# Maturing a Nanobody against a Pseudomonas Oxidoreductase, Round by Round

The target is an SDR family NAD(P)-dependent oxidoreductase from Pseudomonas, and the binder is a nanobody.

Target sequence: MTSTIAIITGAAQGIGAAIARRFVQEGCFVYVTDVNDVLGRATVTALGDRACYLHLDVRSEEDWQRVTTHVLEAHGRLDVVVNNAGITGFEQGAAQHDPEHA

Starting nanobody, numbered sequentially along the chain: QVQLVESGGGLVQAGGTLKLSCAASGSIVNFDVMAWYRQAPGKQRELVASILPKGFTDYADSVKGRFTISKDNAENTLYLRMNSLKPEDTAVYYCKAIYTDDYDPDKYWGQGTQVTVSS

In silico complex, binder last:
């Protein structure tokens, strides 16, 4: 059985970490990504063996290339990206919306 | 700099078993990923199996149920146990690692070991 491979941005704490926990509970393998490395590593430790931390500044094209290449080399696939960090004001009620209404 | 050296390849008849080893010249506990790749003649190198630090494993569909990846942190060695071998498993098998503090997709490859499966 092949696990779903997911990247979640802004996942070191708050809503992103809660999404990561739910994905792990559903059997996914989750890359917790954030710029706060200390909190991100703590979150992955709490999530167990189905999570890994990678540094990712969502504004950096270089970081995106490094993270996606790493995931593709490790798993041969990337199934889901949850852009929690890139939704400025989304979780706070701002007008910005996910175009796909996930 | 960690070096990876594969061994255990050889000629085997279809249905047979081989166990590949990849000896690392240093500690493997801090690698984010260790993996086996293979390259058949005239084909691109493809991921066969991977293992993450806490034991999560992933397999190509073509080998799932027949191959088992494992590692031994005390011996700094990665393994691939290959059961029910088929002629289409014939390839050079490569060990790969991804290191947490030195991300470079071309770094930490072994030189390969040949596996040949005859009918």
């Amino acid at each position: 059985m092949t696990s779903t491979i997911a990247i979640i941005t802004g996942a070191a704490q708050g809503i992103g970490a809660a999404i990561a926990r739910r994905f792990v509970q559903e059997g996914c393998f989750v890359y917790v990504t954030d710029v706060n490395d200390v909190l991100g590593r703590a979150t992955v430790t709490a999530l167990g063996d189905r999570a890994c931390y990678l540094h990712l500044d969502v504004r950096s094209e270089e970081d995106w290339q490094r993270v996606t290449t790493h995931v593709l080399e490790a798993h041969g696939r990337l199934d889901v990206v949850v852009n929690n960090a890139g939704i400025t004001g989304f979780e706070q009620g701002a007008a910005q919306h996910d175009p796909e209404h996930a | 700099q960690v070096q990876l050296v594969e061994s255990g390849g050889g000629l085997v008849q279809a249905g047979g078993t081989l166990k590949l080893s990849c000896a690392a010249s240093g500690s493997i506990v801090n690698f984010d990923v260790m993996a086996w790749y293979r390259q058949a003649p005239g084909k691109q190198r493809e991921l066969v199996a991977s293992i993450l630090p806490k034991g999560f494993t992933d397999y190509a569909d073509s080998v799932k149920g027949r191959f088992t990846i494992s590692k031994d942190n005390a011996e700094n060695t990665l393994y691939l146990r290959m059961n029910s071998l088929k002629p289409e498993d014939t390839a050079v098998y490569y060990c790969k690692a991804i290191y947490t503090d030195d991300y470079d997709p071309d770094k930490y490859w072994g030189q390969g070991t040949q596996v040949t499966v005859s009918s």

Every structure and every outcome described here was computed by a model; none was measured in an experiment.

## Round 1: Leu52Thr and Pro105Ile

The first round paired two mutations, Leu52Thr in CDR2 and Pro105Ile in CDR3. The double mutant ranked worse than the starting design, which stayed the current lead. In that lead, the binder's Leu52 lay against the target's Phe29, while Pro105 made only slight contact with the target's Thr69 and Glu73. The model could not place either new side chain reliably, so their contacts are unknown. Threonine is smaller and more polar than leucine, which may have suited the greasy, aromatic Phe29 less well. Because the mutations came together, neither can be blamed on its own.

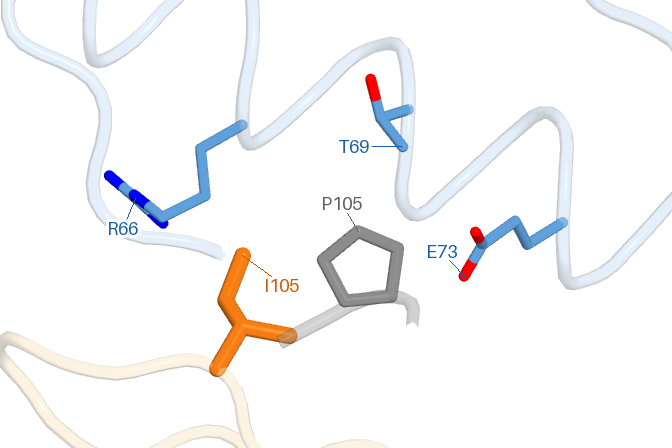
Pro105Ile laid onto the earlier design's pose, near the target's Arg66, Thr69 and Glu73; the old side chain is gray, the new one orange and the target's residues blue. The close-ups each come from a single predicted structure, whose polar contacts are dashed; a bond that most other predictions lack is treated as absent in the text.

## Round 2: Leu52Ile

Leu52Ile was made alone in CDR2, and predicted affinity decreased sharply. The starting design remained the current lead. Leucine and isoleucine are both hydrophobic and equal in size, differing only in where the side chain branches. The original Leu52 rested on the target's Phe29, but the model gave no dependable position for Ile52. A plausible inference is that this spot depends on side-chain shape as well as on greasiness.

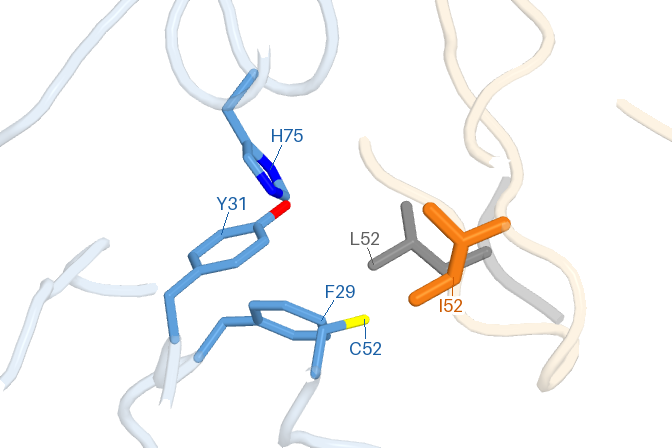
Leu52Ile in CDR2, with the target's Phe29, Tyr31, Cys52 and His75.

## Round 3: Asp58Asn

The next mutation, Asp58Asn, also fell in CDR2. It made a much poorer predicted binder than the current lead, and it was not carried forward. The binder's Asp58 had hydrogen-bonded to the target's His75 and formed a salt bridge with the target's Arg77. Asparagine is close to aspartate in size and is still polar, but it has no charge. No trustworthy placement emerged for Asn58. The loss of the negative charge opposite Arg77 probably mattered, since asparagine cannot form a salt bridge.

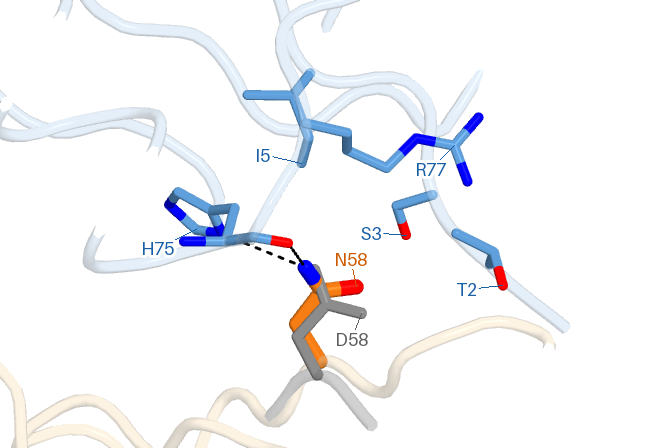
Asp58Asn in CDR2, with the target's Thr2, Ser3, Ile5, His75 and Arg77.

## Round 4: Asp58Gly and Tyr103Phe

This round combined Asp58Gly in CDR2 with Tyr103Phe in CDR3. The pair ranked worse than the current lead, which was kept. Gly58 had no lasting contact with the target, so the links to His75 and Arg77 were gone. At position 103, tyrosine had hydrogen-bonded to the backbone of the target's Arg66 and touched Arg66 and Thr69; phenylalanine, lacking the hydroxyl, only touched Arg66.

Elsewhere, the binder's Phe56 lost its contacts with the target's Ser3 and His75. In exchange, Lys96 gained a salt bridge with the target's Glu73, and Pro105 came to rest on Thr69. These gains did not make up the difference, perhaps because glycine offers no charge to Arg77. The share owed to each mutation stays unresolved.

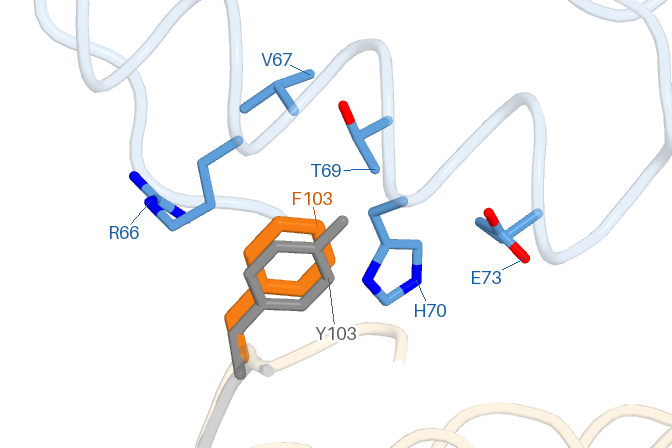
Tyr103Phe in CDR3, with the target's Arg66, Val67, Thr69, His70 and Glu73.

## Round 5: Phe56Arg

Phe56Arg replaced an aromatic CDR2 residue with a positively charged one, and it is expected to be a far weaker binder than the current lead. The starting design stayed in place. Phe56 had one of the broadest footprints in the interface, covering the target's Ser3, Phe29, Arg50 and His75. The model did not settle on a position for Arg56. One likely problem is charge: the mutation brings a second arginine towards the target's Arg50 while giving up an aromatic surface.

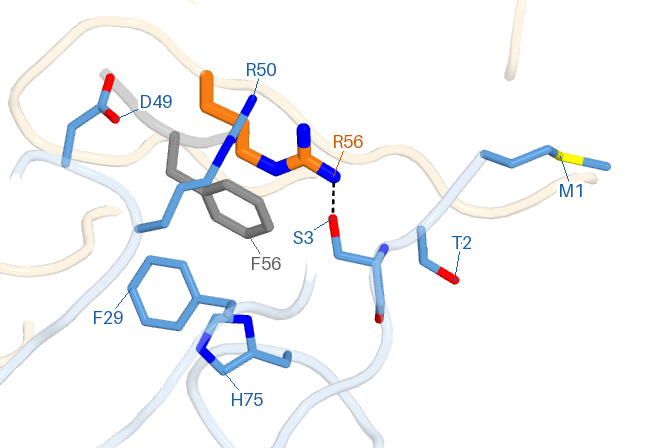
Phe56Arg in CDR2, with the target's Met1, Thr2, Ser3, Phe29, Asp49, Arg50 and His75.

## Round 6: Val33Phe and Lys54Tyr

Val33Phe in CDR1 was joined by Lys54Tyr in CDR2. Together they ranked far worse, and the current lead did not change. The binder's Val33 had sat against the target's Ala74, and Lys54 had lain along the target's Asp49. Neither new aromatic ring received a reliable placement. Tyrosine lacks the positive charge that lysine offers to Asp49, which may be part of the reason. The larger Phe33 could equally have been at fault, and this round cannot separate the two.

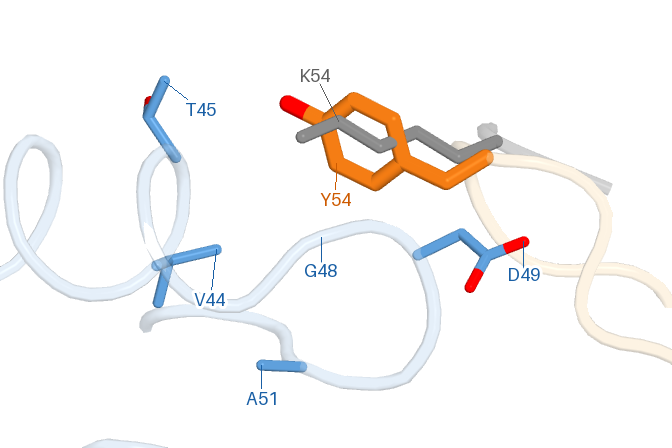
Lys54Tyr laid onto the earlier design's pose, near the target's Val44, Thr45, Gly48, Asp49 and Ala51.

## Round 7: Leu52Gly

Leu52Gly returned to CDR2 and removed nearly the whole side chain. Predicted affinity fell steeply, so the starting design was still the current lead. The contact between the binder's Leu52 and the target's Phe29 cannot survive without a side chain to make it, and the model found no dependable arrangement for Gly52. The simplest inference is that the hydrophobic bulk was missed.

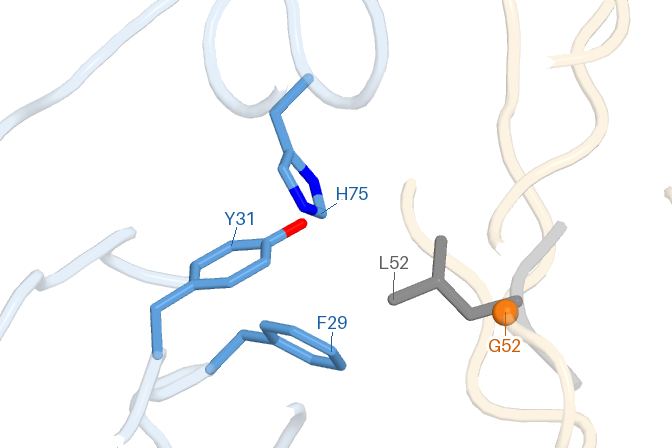
Leu52Gly in CDR2, with the target's Phe29, Tyr31 and His75.

## Round 8: Lys107Arg

Lys107Arg, near the end of CDR3, was a far better predicted binder than the starting design and became the current lead. Lys107 had made no steady contact with the target. Arg107 lay against the target's Glu73 and formed a salt bridge with it.

Other CDR3 residues gained contacts too: Lys96 formed a salt bridge with Glu73, and Tyr103 hydrogen-bonded to the target's Asp37 and His55. Lysine and arginine are both positively charged, so charge alone does not explain the change; arginine's larger charged group may have engaged Glu73 more readily.

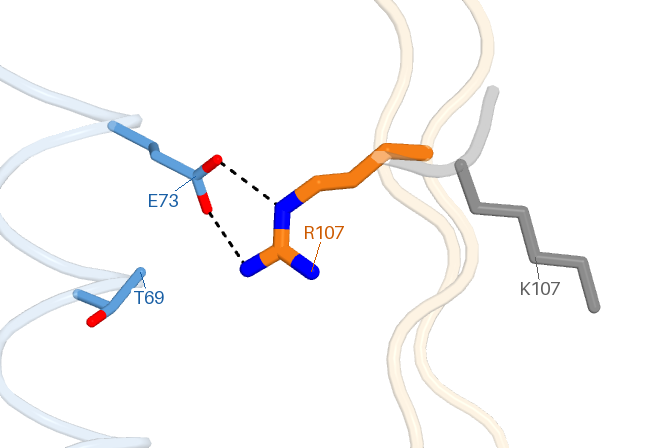
Lys107Arg in CDR3, with the target's Thr69 and Glu73.

## Round 9: Asp104Ser

With Arg107 in place, Asp104Ser was tried in CDR3. It ranked about the same as the current lead, so it was not adopted. Neither Asp104 nor Ser104 kept a steady contact with the target. The mutation removed a negative charge and shortened the side chain, but with no partner nearby, a neutral result is unsurprising.

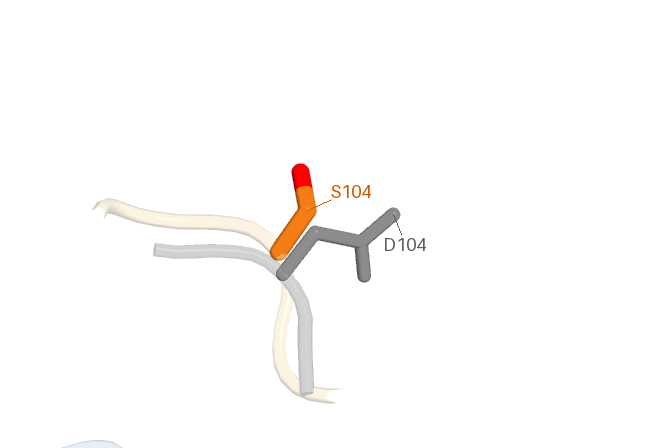
Asp104Ser in CDR3, where no target residue is close enough to be drawn.

## Round 10: Ser50Ile

Ser50Ile put a hydrophobic residue in place of a small polar one in CDR2. It was a much poorer predicted binder, and the Arg107 design remained the current lead. The side chain of Ser50 had hydrogen-bonded to the backbone of the target's Ala74. Isoleucine has no side-chain group able to form a hydrogen bond, which probably contributed to the loss. Its own position was left uncertain by the model.

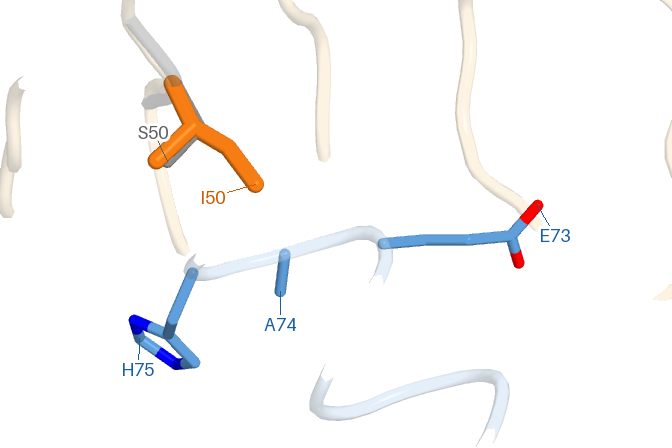
Ser50Ile laid onto the earlier design's pose, near the target's Glu73, Ala74 and His75.

## Round 11: Asp58Tyr

Asp58Tyr brought a large aromatic residue to a CDR2 position already tested. Predicted affinity decreased markedly, and the current lead was retained. Tyrosine can still hydrogen-bond, but it is not negatively charged and cannot replace the salt bridge between the binder's Asp58 and the target's Arg77. The new side chain had no reliable pose. Asparagine, glycine and tyrosine had now all been tried here, glycine only alongside another mutation, and each ranked below the aspartate design it was compared with.

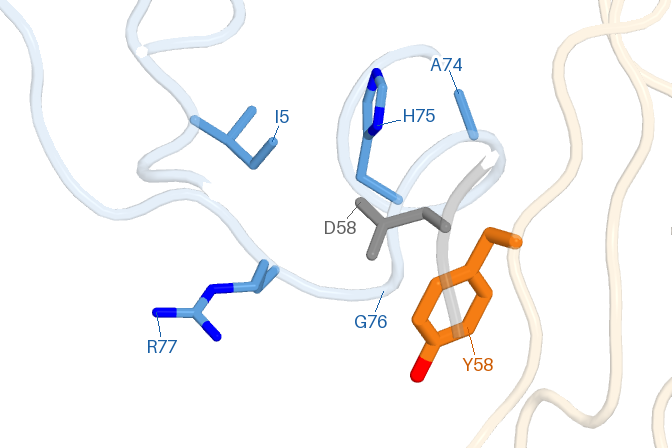
Asp58Tyr in CDR2, with the target's Ile5, Ala74, His75, Gly76 and Arg77.

## Round 12: Lys96Glu

Lys96Glu reversed a charge at the start of CDR3. The mutant is expected to be a far weaker binder, and the Arg107 design stayed ahead. In that lead, the binder's Lys96 formed a salt bridge with the target's Glu73. Glutamate at this position would set one negative charge near another, so repulsion is a likely cause. The model gave no firm placement for Glu96.

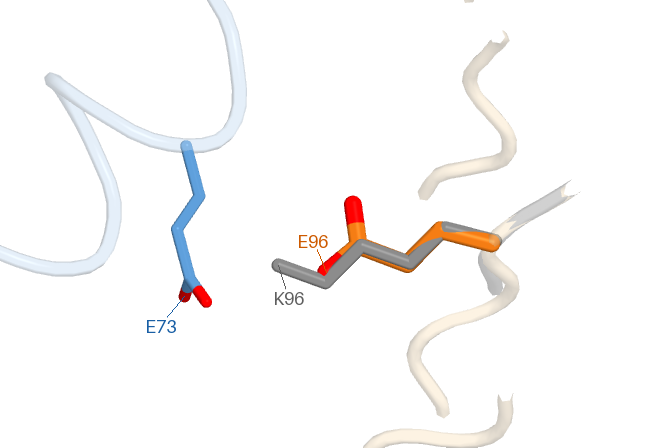
Lys96Glu laid onto the earlier design's pose, near the target's Glu73.

## Round 13: Lys54Ser and Tyr103Arg

Lys54Ser in CDR2 and Tyr103Arg in CDR3 were made together, and the double mutant ranked worse than the current lead. It was set aside. Lys54 had hydrogen-bonded to the backbone of the target's Gly48 and Ala51 while lying against Asp49. Ser54 still touched Asp49 but hydrogen-bonded only to that residue's backbone.

Arg103 gained a salt bridge with the target's Asp63 and stayed against Arg66, but the hydrogen bonds from Tyr103 to Asp37 and His55 disappeared, as did its packing on His55. The new salt bridge may not have repaid those losses, though the blame cannot be divided between the two mutations.

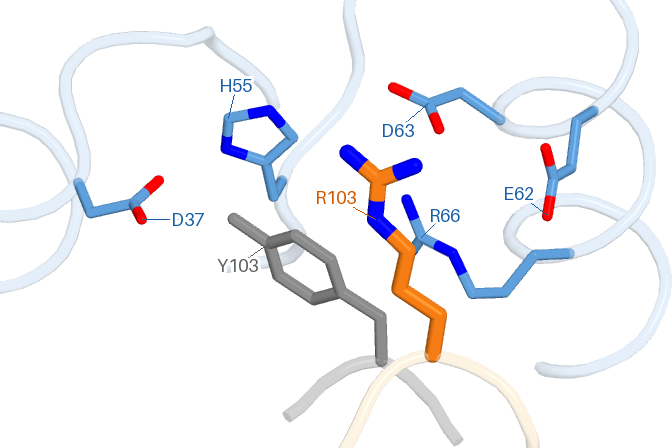
Tyr103Arg in CDR3, with the target's Asp37, His55, Glu62, Asp63 and Arg66.

## Round 14: Pro105Leu

Pro105Leu, made alone in CDR3, was a better predicted binder and became the current lead, now carrying Leu105 and Arg107. Pro105 had lacked a steady partner, whereas Leu105 nestled against the target's Arg66, Thr69 and His70. The binder's Val33 also reached His70, and Thr100 touched Arg66 and hydrogen-bonded to His70.

There was a cost: Tyr103 lost its contacts with the target's Asp37 and His55. Leucine's longer hydrophobic side chain probably covered more of the target than proline could.

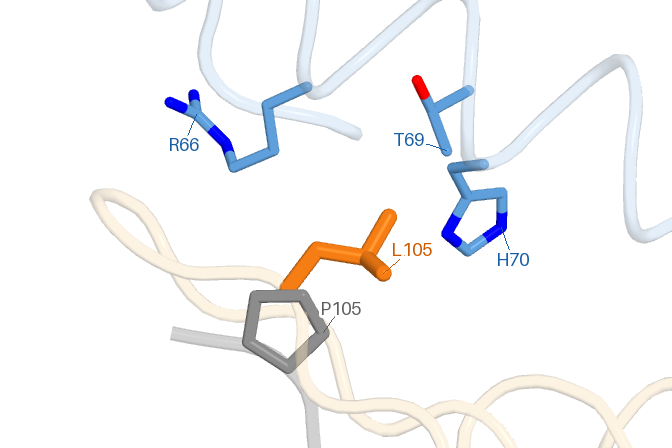
Pro105Leu in CDR3, with the target's Arg66, Thr69 and His70.

## Round 15: Lys54Ser

Lys54Ser was now tested without a companion, and it ranked worse than the current lead, which was unchanged. In this lead, Lys54 hydrogen-bonded to the backbone of the target's Val44 and Gly48 and lay against Asp49. Ser54 kept the contact with Asp49 and hydrogen-bonded to its backbone, but it lost the other two bonds. The shorter, uncharged serine probably could not match lysine beside an acidic residue. This fits the decline in Round 13, although that test used a different lead.

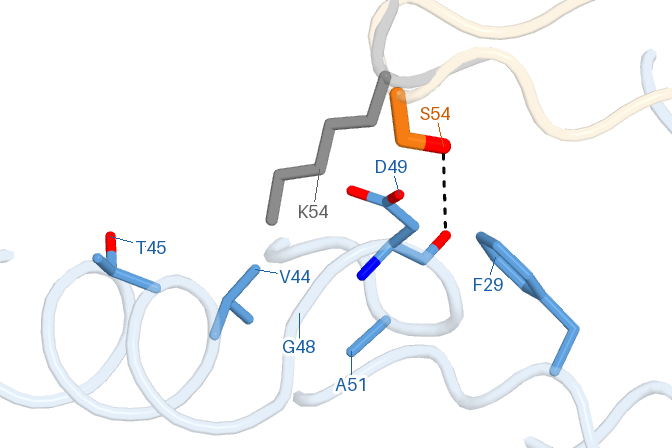
Lys54Ser in CDR2, with the target's Phe29, Val44, Thr45, Gly48, Asp49 and Ala51.

## Round 16: Tyr103Arg and Asp104Ser

Two neighbouring CDR3 mutations, Tyr103Arg and Asp104Ser, were combined. The pair ranked better than the current lead and replaced it. The contacts do not explain why. Before and after, positions 103 and 104 made only marginal contact with the target's Arg66, and the binder's Ile98 even lost its contact with Glu73. Asp104Ser alone had been neutral in an earlier lead, and Tyr103Arg had appeared only in a losing pair, so neither mutation can claim the gain.

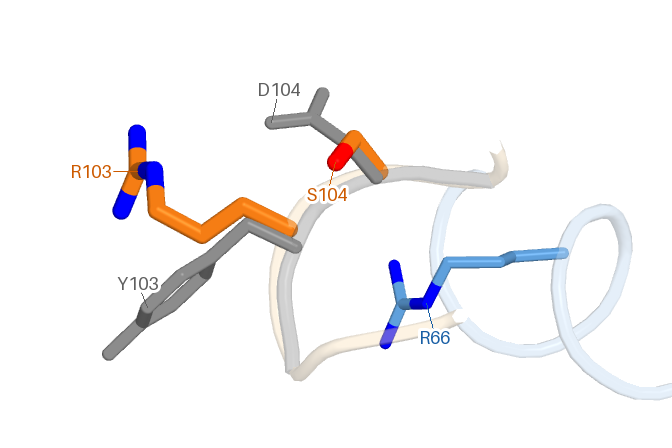
Tyr103Arg and Asp104Ser in CDR3, with the target's Arg66.

## The final design

The Round 16 design finished as the overall best, with a large predicted improvement over the starting nanobody. It carries Tyr103Arg, Asp104Ser, Pro105Leu and Lys107Arg, all in CDR3.

Final nanobody: QVQLVESGGGLVQAGGTLKLSCAASGSIVNFDVMAWYRQAPGKQRELVASILPKGFTDYADSVKGRFTISKDNAENTLYLRMNSLKPEDTAVYYCKAIYTDDRSLDRYWGQGTQVTVSS

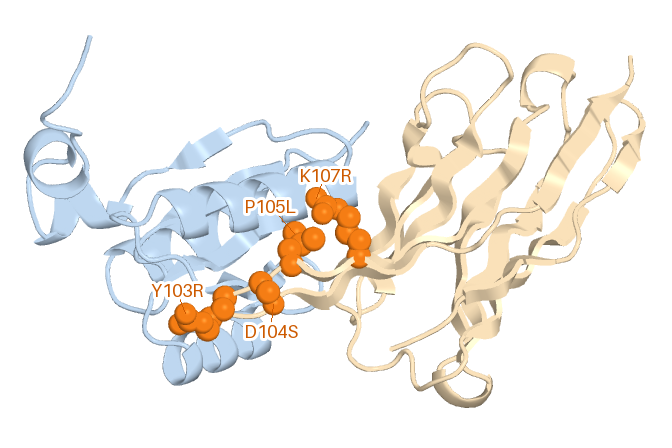
The whole final complex, with the target in pale blue, the binder in pale orange and the side chains that differ from the start as orange spheres.

## What this target wants from a binder

The predictions favor keeping CDR2 largely as it began. Position 52 wants leucine against the target's Phe29 and His75; isoleucine and glycine each ranked far worse. Position 56 favors an aromatic residue across Ser3, Phe29, Arg50 and His75, and arginine there looks best avoided. Position 58 wants a negative charge for Arg77, with a hydrogen bond to His75. Position 50 favors serine, which can reach the backbone of Ala74, over isoleucine. Position 54 favors lysine over serine beside Asp49; tyrosine was tried only in a losing pair.

In CDR3, the target's Glu73 calls for positive charge. Lysine at 96 and arginine at 107 both form salt bridges with it, and glutamate at 96 should be avoided. Position 105 favors leucine, which lies against Thr69 and His70 in the final design. Isoleucine there remains unsettled, having been tried only alongside Leu52Thr. The arginine and serine at 103 and 104 are favored as a pair, for reasons the contacts leave open.

Some contacts were never tested by mutation, including those of Tyr37, Leu47, Lys64 and Thr100, so their importance is only suggested by the modelled interface. The broad lesson is to match the charges of Glu73, Asp49 and Arg77 with opposite ones, and to keep well-shaped hydrophobic side chains where the target offers Phe29, Thr69 and His70.